User: The target is a 3'-5' exonuclease from Betaproteobacteria.

Target sequence: MPKTIIFDTETTGKNEPKIIEAAWLELASIKPFEITDGFCERYNPGKPIELGALATHHILDEELADCKPTSEFKLPSDTEYIIGHNVDYDWNVSGNPNVKRICTLALSRKVWTNLDSYSQSALLYHLDRENAREQLKHAHSALADVGICAVILENICHSLNIESIEQLWTTSEAARIPTVMPFGKHKGLPLSEVPSDYKNWLLGTGDLDSYLRKALEL

Starting minibinder: MVKSEYDEKEKKLTIDAILKAPSGEEIKVHIVRIKGKESTLKLVFPNGRVFKITGSASAIKRMSEMVLDIAEAKGYDVEEAKEAVKQ

In silico complex, binder last:
Amino acid sequence: MPKTIIFDTETTGKNEPKIIEAAWLELASIKPFEITDGFCERYNPGKPIELGALATHHILDEELADCKPTSEFKLPSDTEYIIGHNVDYDWNVSGNPNVKRICTLALSRKVWTNLDSYSQSALLYHLDRENAREQLKHAHSALADVGICAVILENICHSLNIESIEQLWTTSEAARIPTVMPFGKHKGLPLSEVPSDYKNWLLGTGDLDSYLRKALEL
Amino acid sequence: MVKSEYDEKEKKLTIDAILKAPSGEEIKVHIVRIKGKESTLKLVFPNGRVFKITGSASAIKRMSEMVLDIAEAKGYDVEEAKEAVKQ
Repeated sequence: MPKTIIFDTETTGKNEPKIIEAAWLELASIKPFEITDGFCERYNPGKPIELGALATHHILDEELADCKPTSEFKLPSDTEYIIGHNVDYDWNVSGNPNVKRICTLALSRKVWTNLDSYSQSALLYHLDRENAREQLKHAHSALADVGICAVILENICHSLNIESIEQLWTTSEAARIPTVMPFGKHKGLPLSEVPSDYKNWLLGTGDLDSYLRKALEL
Repeated sequence: MVKSEYDEKEKKLTIDAILKAPSGEEIKVHIVRIKGKESTLKLVFPNGRVFKITGSASAIKRMSEMVLDIAEAKGYDVEEAKEAVKQ
């Protein structure tokens, strides 16, 4: 199987984010679902952590003082796929590496409809209510988050009968194409009900998200 | 059973533990933490599967703590191993 990792980061925050913690698990097989190796490390970002980020991950600036610089973070060189919950965020903070992206957030919305939340924590409660609270009590890091993401991914693969990384990627790409208008005047409206003149206007504006562009051109 | 050894010359802590569930199932844990060098956590599951994590000594300490918390939640006896990992 092509080199595939389940990947998560913690960062300094919204403004010019720098990685402060990175973790991954190697997905060795989909059927059977097998994780073999892992990685976890912290980095000194060279800038302060924003309060919003701190409130989420609880990693203090002083804990990073002796860590190596964020500039030393690299994905394994032979990585072909990365898997994450809202994976584009982690992909962007990693410098946009040339890898295929699989989004468990998008896949989760395809598998489990009408949930009031699709956060990793909410999905863990949905999938394993009996054990979720205890696991989340101790989960405050990129390392814990890749483990939770692996549980979510395993359940997605079983629910959709996914047997290969190529099938998983194709399914993820399809799941990322919007079916409703995500913003603006017609937000929430099924794209089939959005006026064609409005769709054509959007297609002409440039800088349109590639998945939305695909959806509007159907 | 937990066994730990510290090598002062290499600044290397080695921890070997066997985690036991009420079912009798065992997970073997091997931790090597070396100050300033690549460190590892290795798990051997009852079916013989091996899971290995690499990182700094501090990252491996944190990962070891999380793994033991998860194992405890699943019913494994982890108390002695938790104490060894705190070193």

All structures and outcomes here are computed, not measured.

Binder M66, in the helix, rests against target L143 and A144. Is M66→F predicted to make the binder stick better?

Expert: No, predicted binding stays roughly where it was. F66 keeps target A144 and trades L143 for H138, apparently an even exchange.

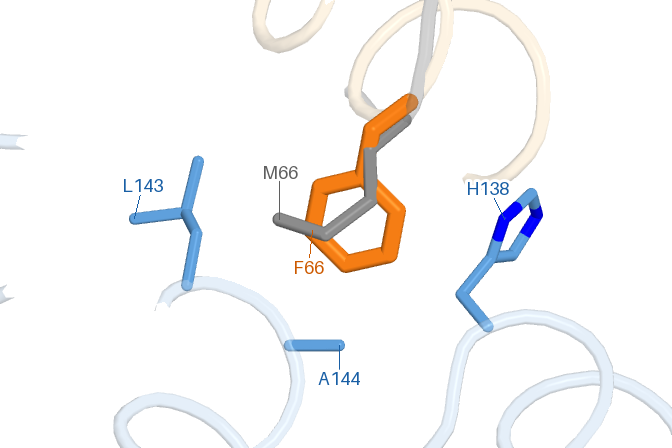
M66→F with target H138, L143 and A144; the old side chain is gray, the new one orange and target residues blue. In every panel, a dashed line is a polar contact in that particular model; the discussion ignores those that don't recur across predictions.

User: Binder T54, in the fifth strand, forms backbone hydrogen bonds with target G38 and C40. Does T54→M tighten or loosen the modelled complex?

Expert: Neither; modelled binding is about the same. Binder S56 loses its backbone bond to target E41, but M54 keeps both strand bonds, which probably depend little on the side chain.

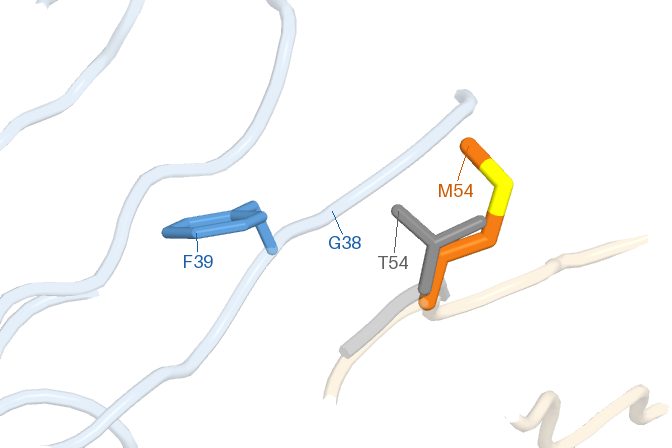
T54→M with target G38 and F39.

User: Binder A59, in the helix, grazes target C40 and E41. Would A59→R be expected to bind less well than the parent sequence?

Expert: Yes, much weaker binding is expected. R59 forms a salt bridge with target E21 and presses against C40 and the likewise positive R42. The binder shifts, and its R62 loses contact with target R42. Crowding and repulsion probably outweigh the salt bridge.

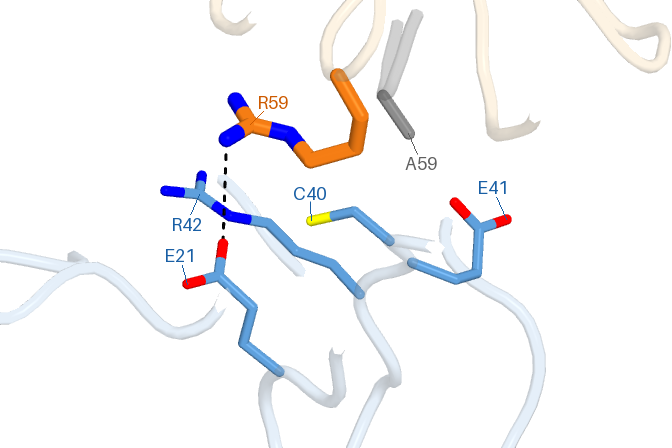
A59→R with target E21, C40, E41 and R42.

User: How does A59→S, at that same lightly touching alanine, alter recognition?

Expert: Predicted recognition improves, and this mutant becomes the parent sequence. S59 hydrogen-bonds to target E41, probably because its hydroxyl reaches the carboxylate without adding much bulk.

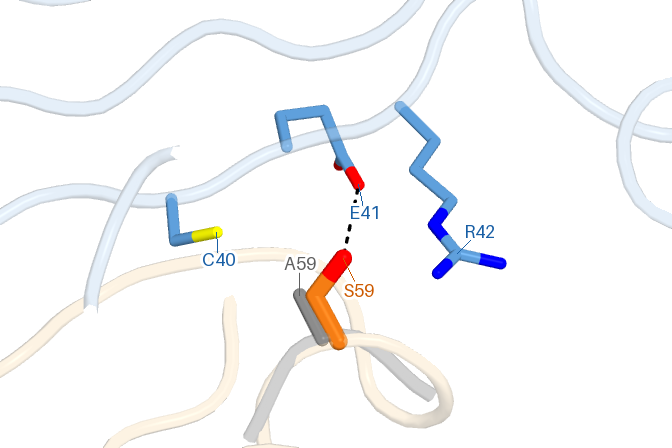
A59→S with target C40, E41 and R42.

User: Binder R62, in the helix, lies against target R42 despite their like charges. Give me a call on R62→W: keep, cut, or indifferent?

Expert: Cut; predicted binding worsens sharply. W62 contacts target E21 and R42, but a rigid, bulky ring may suit this charged patch less than flexible arginine does.

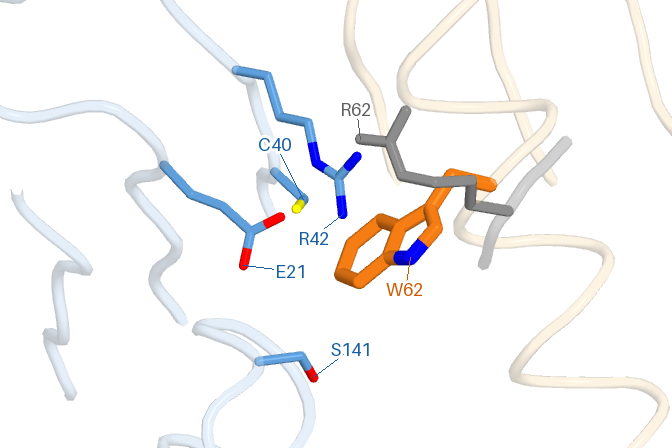
R62→W with target E21, C40, R42 and S141.

User: What happens if that arginine beside target R42 takes the edit R62→Y?

Expert: Predicted binding gets weaker. Y62 only brushes target E21, R42 and S141, while binder F51 loses target I35 and binder K52 loses its backbone bond to target T36. Removing the charge repulsion with an aromatic ring seems to cost more than it saves.

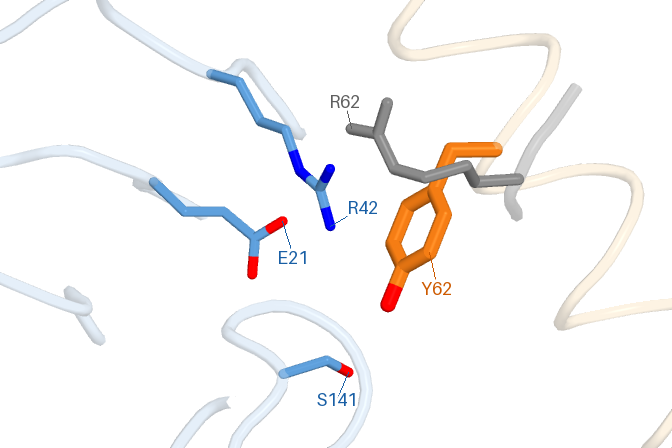
R62→Y with target E21, R42 and S141.

User: Binder V50, in the fifth strand, hardly reaches target T36. Does V50→L improve computed binding?

Expert: No, predicted binding is about level. L50 is just as peripheral. The contacts of binder F51 with target I35 and binder K52 with target T36 disappear here too, so those losses alone may not explain the tyrosine result.

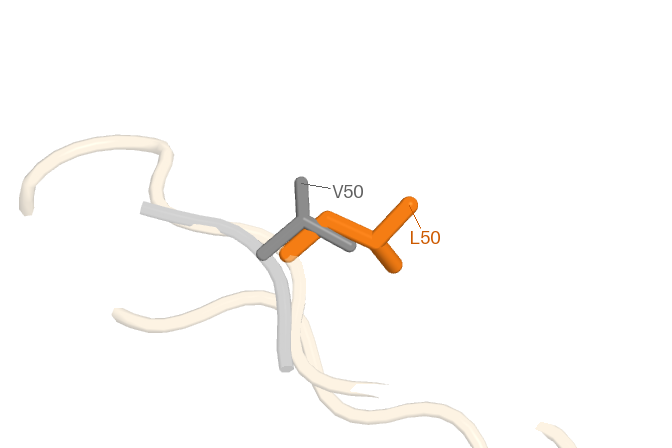
V50→L, with no target residue close enough to draw.

User: Does V50→E, at that same slight contact with target T36, tighten or loosen the predicted complex?

Expert: Neither, in the model. E50 still only skims target T36, so its charge probably has little to act on.

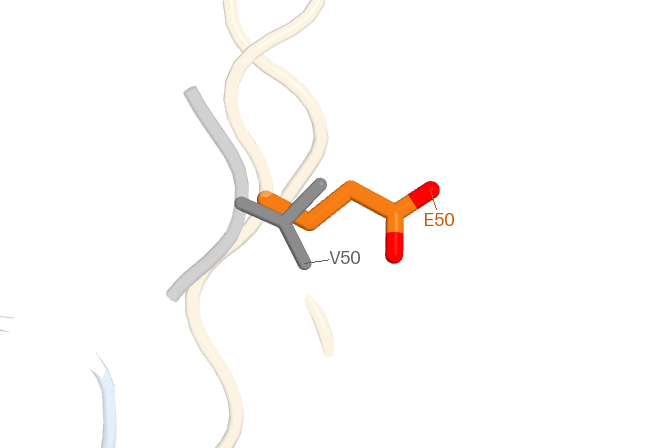
V50→E, with no target residue close enough to draw.

User: Binder G55, ending that strand, lightly touches target C40 and E41. Is the G55→D mutant expected to bind less well than the parent sequence?

Expert: Yes, its predicted binding is far weaker. The mutant cannot be placed reliably on the target, so its contacts are unknown. There may be no room for a side chain, especially an acidic one near target E41.

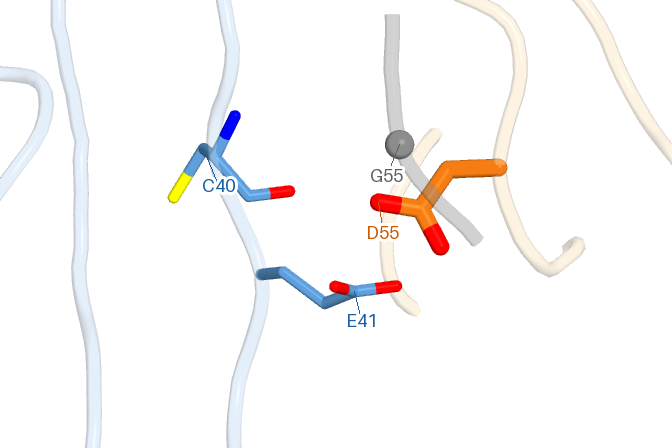
G55→D with target C40 and E41.

User: Binder F51, in the same strand, sits against target L25, I35, T36 and D37. How does F51→L alter recognition?

Expert: Recognition is predicted to improve, and the edit joins the parent sequence. L51 retains only target D37, so the contacts don't explain the gain. A smaller side chain may let the strands settle together more easily.

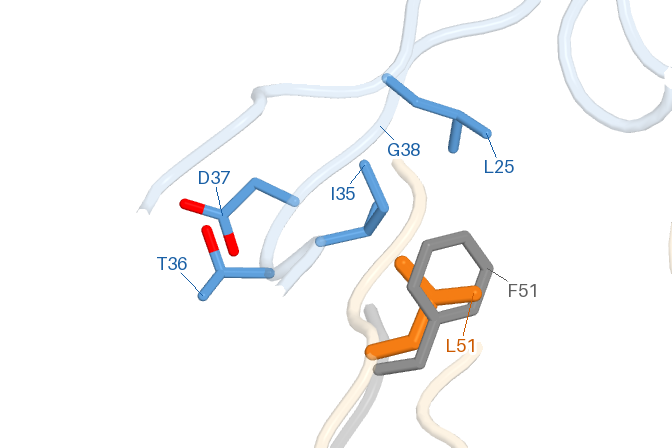
F51→L with target L25, I35, T36, D37 and G38.

User: Binder M63, in the helix, leans on target L143. Keep, cut, or indifferent on M63→A?

Expert: Keep; computed binding improves, making this the parent sequence. A63 scarcely touches target C40 and L143. Binder S59 now meets target C40, and binder D69 gains a hydrogen bond to target H138 as binder I70 loses contact with it. Less bulk probably lets the helix seat better.

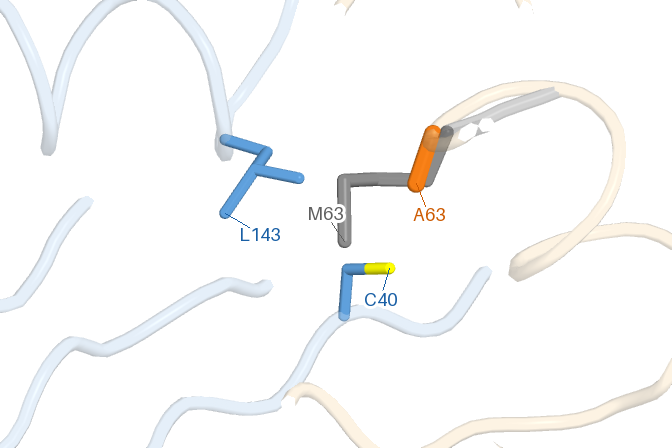
M63→A with target C40 and L143.

User: Binder I53, in the fifth strand, nestles against target G38, F39 and L143. What happens with I53→H?

Expert: Predicted binding gets much weaker. H53 keeps only target G38. Binder T54 loses a hydrogen bond to that glycine, and binder L51 moves from target D37 to I35. A polar ring seems a poor match for this hydrophobic spot.

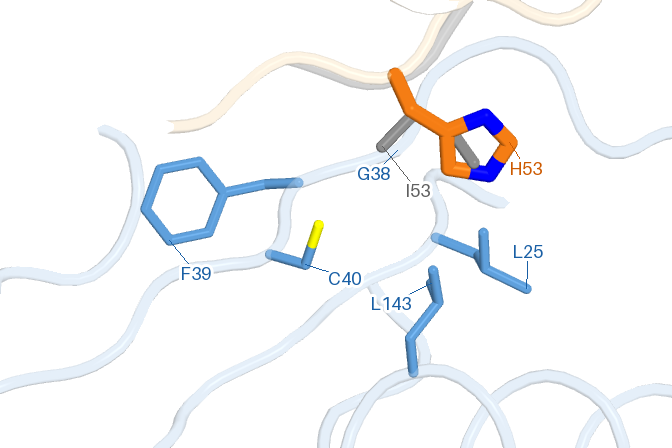
I53→H with target L25, G38, F39, C40 and L143.

User: Binder D69, in the helix, touches and hydrogen-bonds to target H138. Is D69→L predicted to make the binder stick better?

Expert: No, predicted binding hardly moves. L69 still lies against target H138 without the bond, while binder M66 loses that histidine. The hydrogen bond appears dispensable.

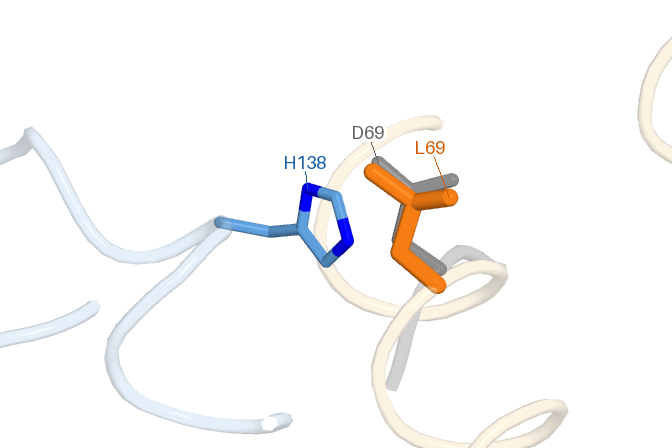
D69→L with target H138.

User: Binder A63 just reaches target C40 and L143. In the model, does A63→Y tighten or loosen the complex?

Expert: It loosens the modelled complex. Y63 takes over the contact with target L143 from binder M66. Binder I70 regains target H138, but hydrogen bonds from binder D69 to target H138 and binder R49 to target F33 are lost. As with methionine, bulk here probably disturbs the seating of the helix.

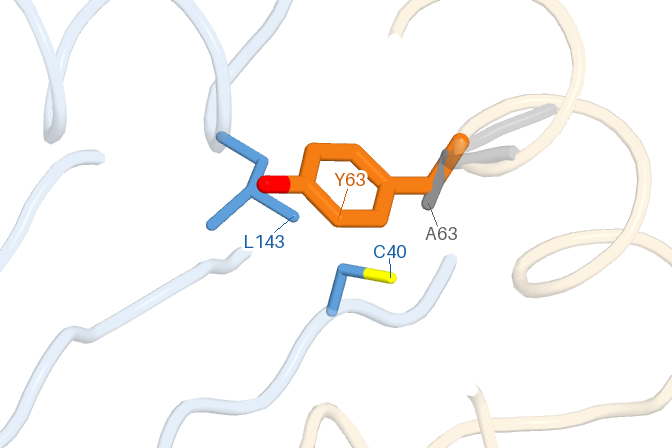
A63→Y with target C40 and L143.

User: Returning to binder I53, against target G38, F39 and L143, would I53→W be expected to bind less well?

Expert: Yes, weaker binding is expected. W53 keeps target G38 and L143 and adds L25, but loses F39. Binder R49 loses its bond to target F33, and binder L51 swaps target D37 for I35. Tryptophan's greater hydrophobicity may explain why it costs less than histidine, though neither ring seems to fit like isoleucine.

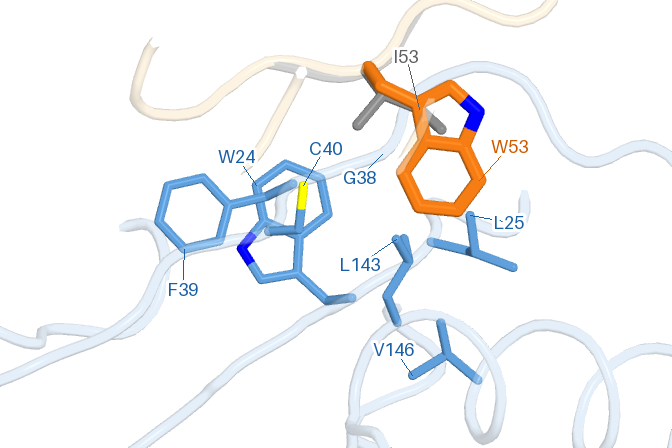
I53→W with target residues including L25, G38, F39 and L143.

User: Binder R49, early in the fifth strand, hydrogen-bonds to the backbone of target F33. How does R49→W alter recognition?

Expert: Predicted recognition is essentially unchanged. W49 rests on target I35 and bonds to its backbone instead, while binder D69 loses its bond to target H138. Gains and losses plausibly cancel.

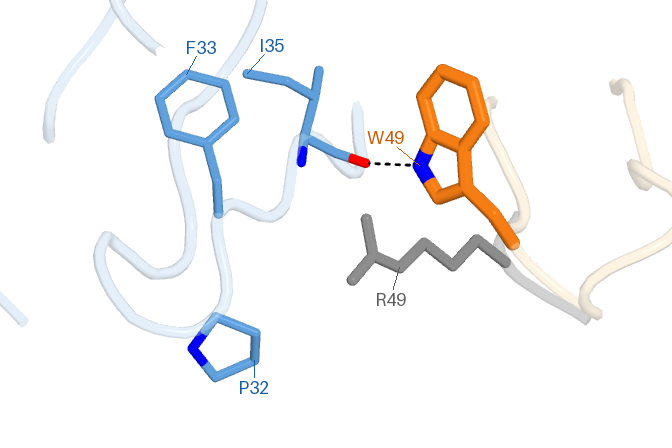
R49→W with target P32, F33 and I35.

User: Binder V50 now skims target I35 and T36. Keep, cut, or indifferent on V50→K?

Expert: Indifferent; predicted binding is flat, so valine stays. K50 makes the same faint contacts, suggesting that neither charge matters much here.

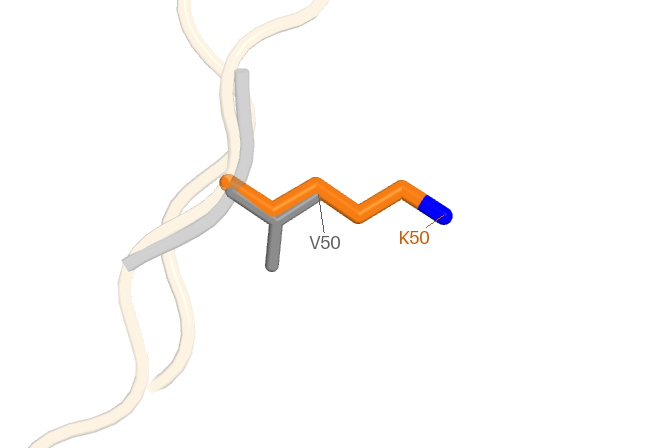
V50→K, with no target residue close enough to draw.

User: Which design comes out best, and what does this target want from a binder?

Expert: The best carries F51→L/A59→S/M63→A. It has a confidently modelled interface and is predicted to bind far better than the start.

Final sequence: MVKSEYDEKEKKLTIDAILKAPSGEEIKVHIVRIKGKESTLKLVFPNGRVLKITGSASSIKRASEMVLDIAEAKGYDVEEAKEAVKQ

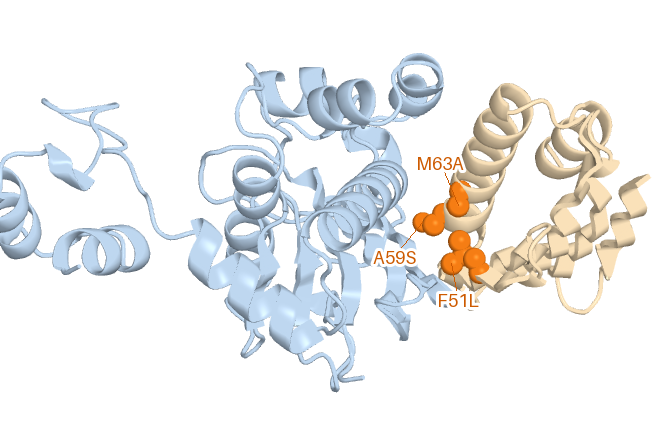
The final complex, with the target pale blue, the binder pale orange and side chains that differ from the start as orange spheres.

The predictions favor a binder strand paired through the backbones of K52 and T54 with target T36, G38 and C40. Along that strand they prefer leucine to phenylalanine at 51, hydrophobic isoleucine at 53 against target F39 and L143, and glycine at 55. Binder S56 and a small, polar serine at 59 hydrogen-bond to target E41.

Further along the binder's helix, the predictions favor arginine at 62 and compact alanine at 63, with methionine or phenylalanine at 66 against target A144. Binder positions 49, 50, 54 and 69 tolerate the replacements tried. The edits to avoid, on these predictions, are rings at 53 or 62, aspartate at 55, arginine at 59 and bulky side chains at 63.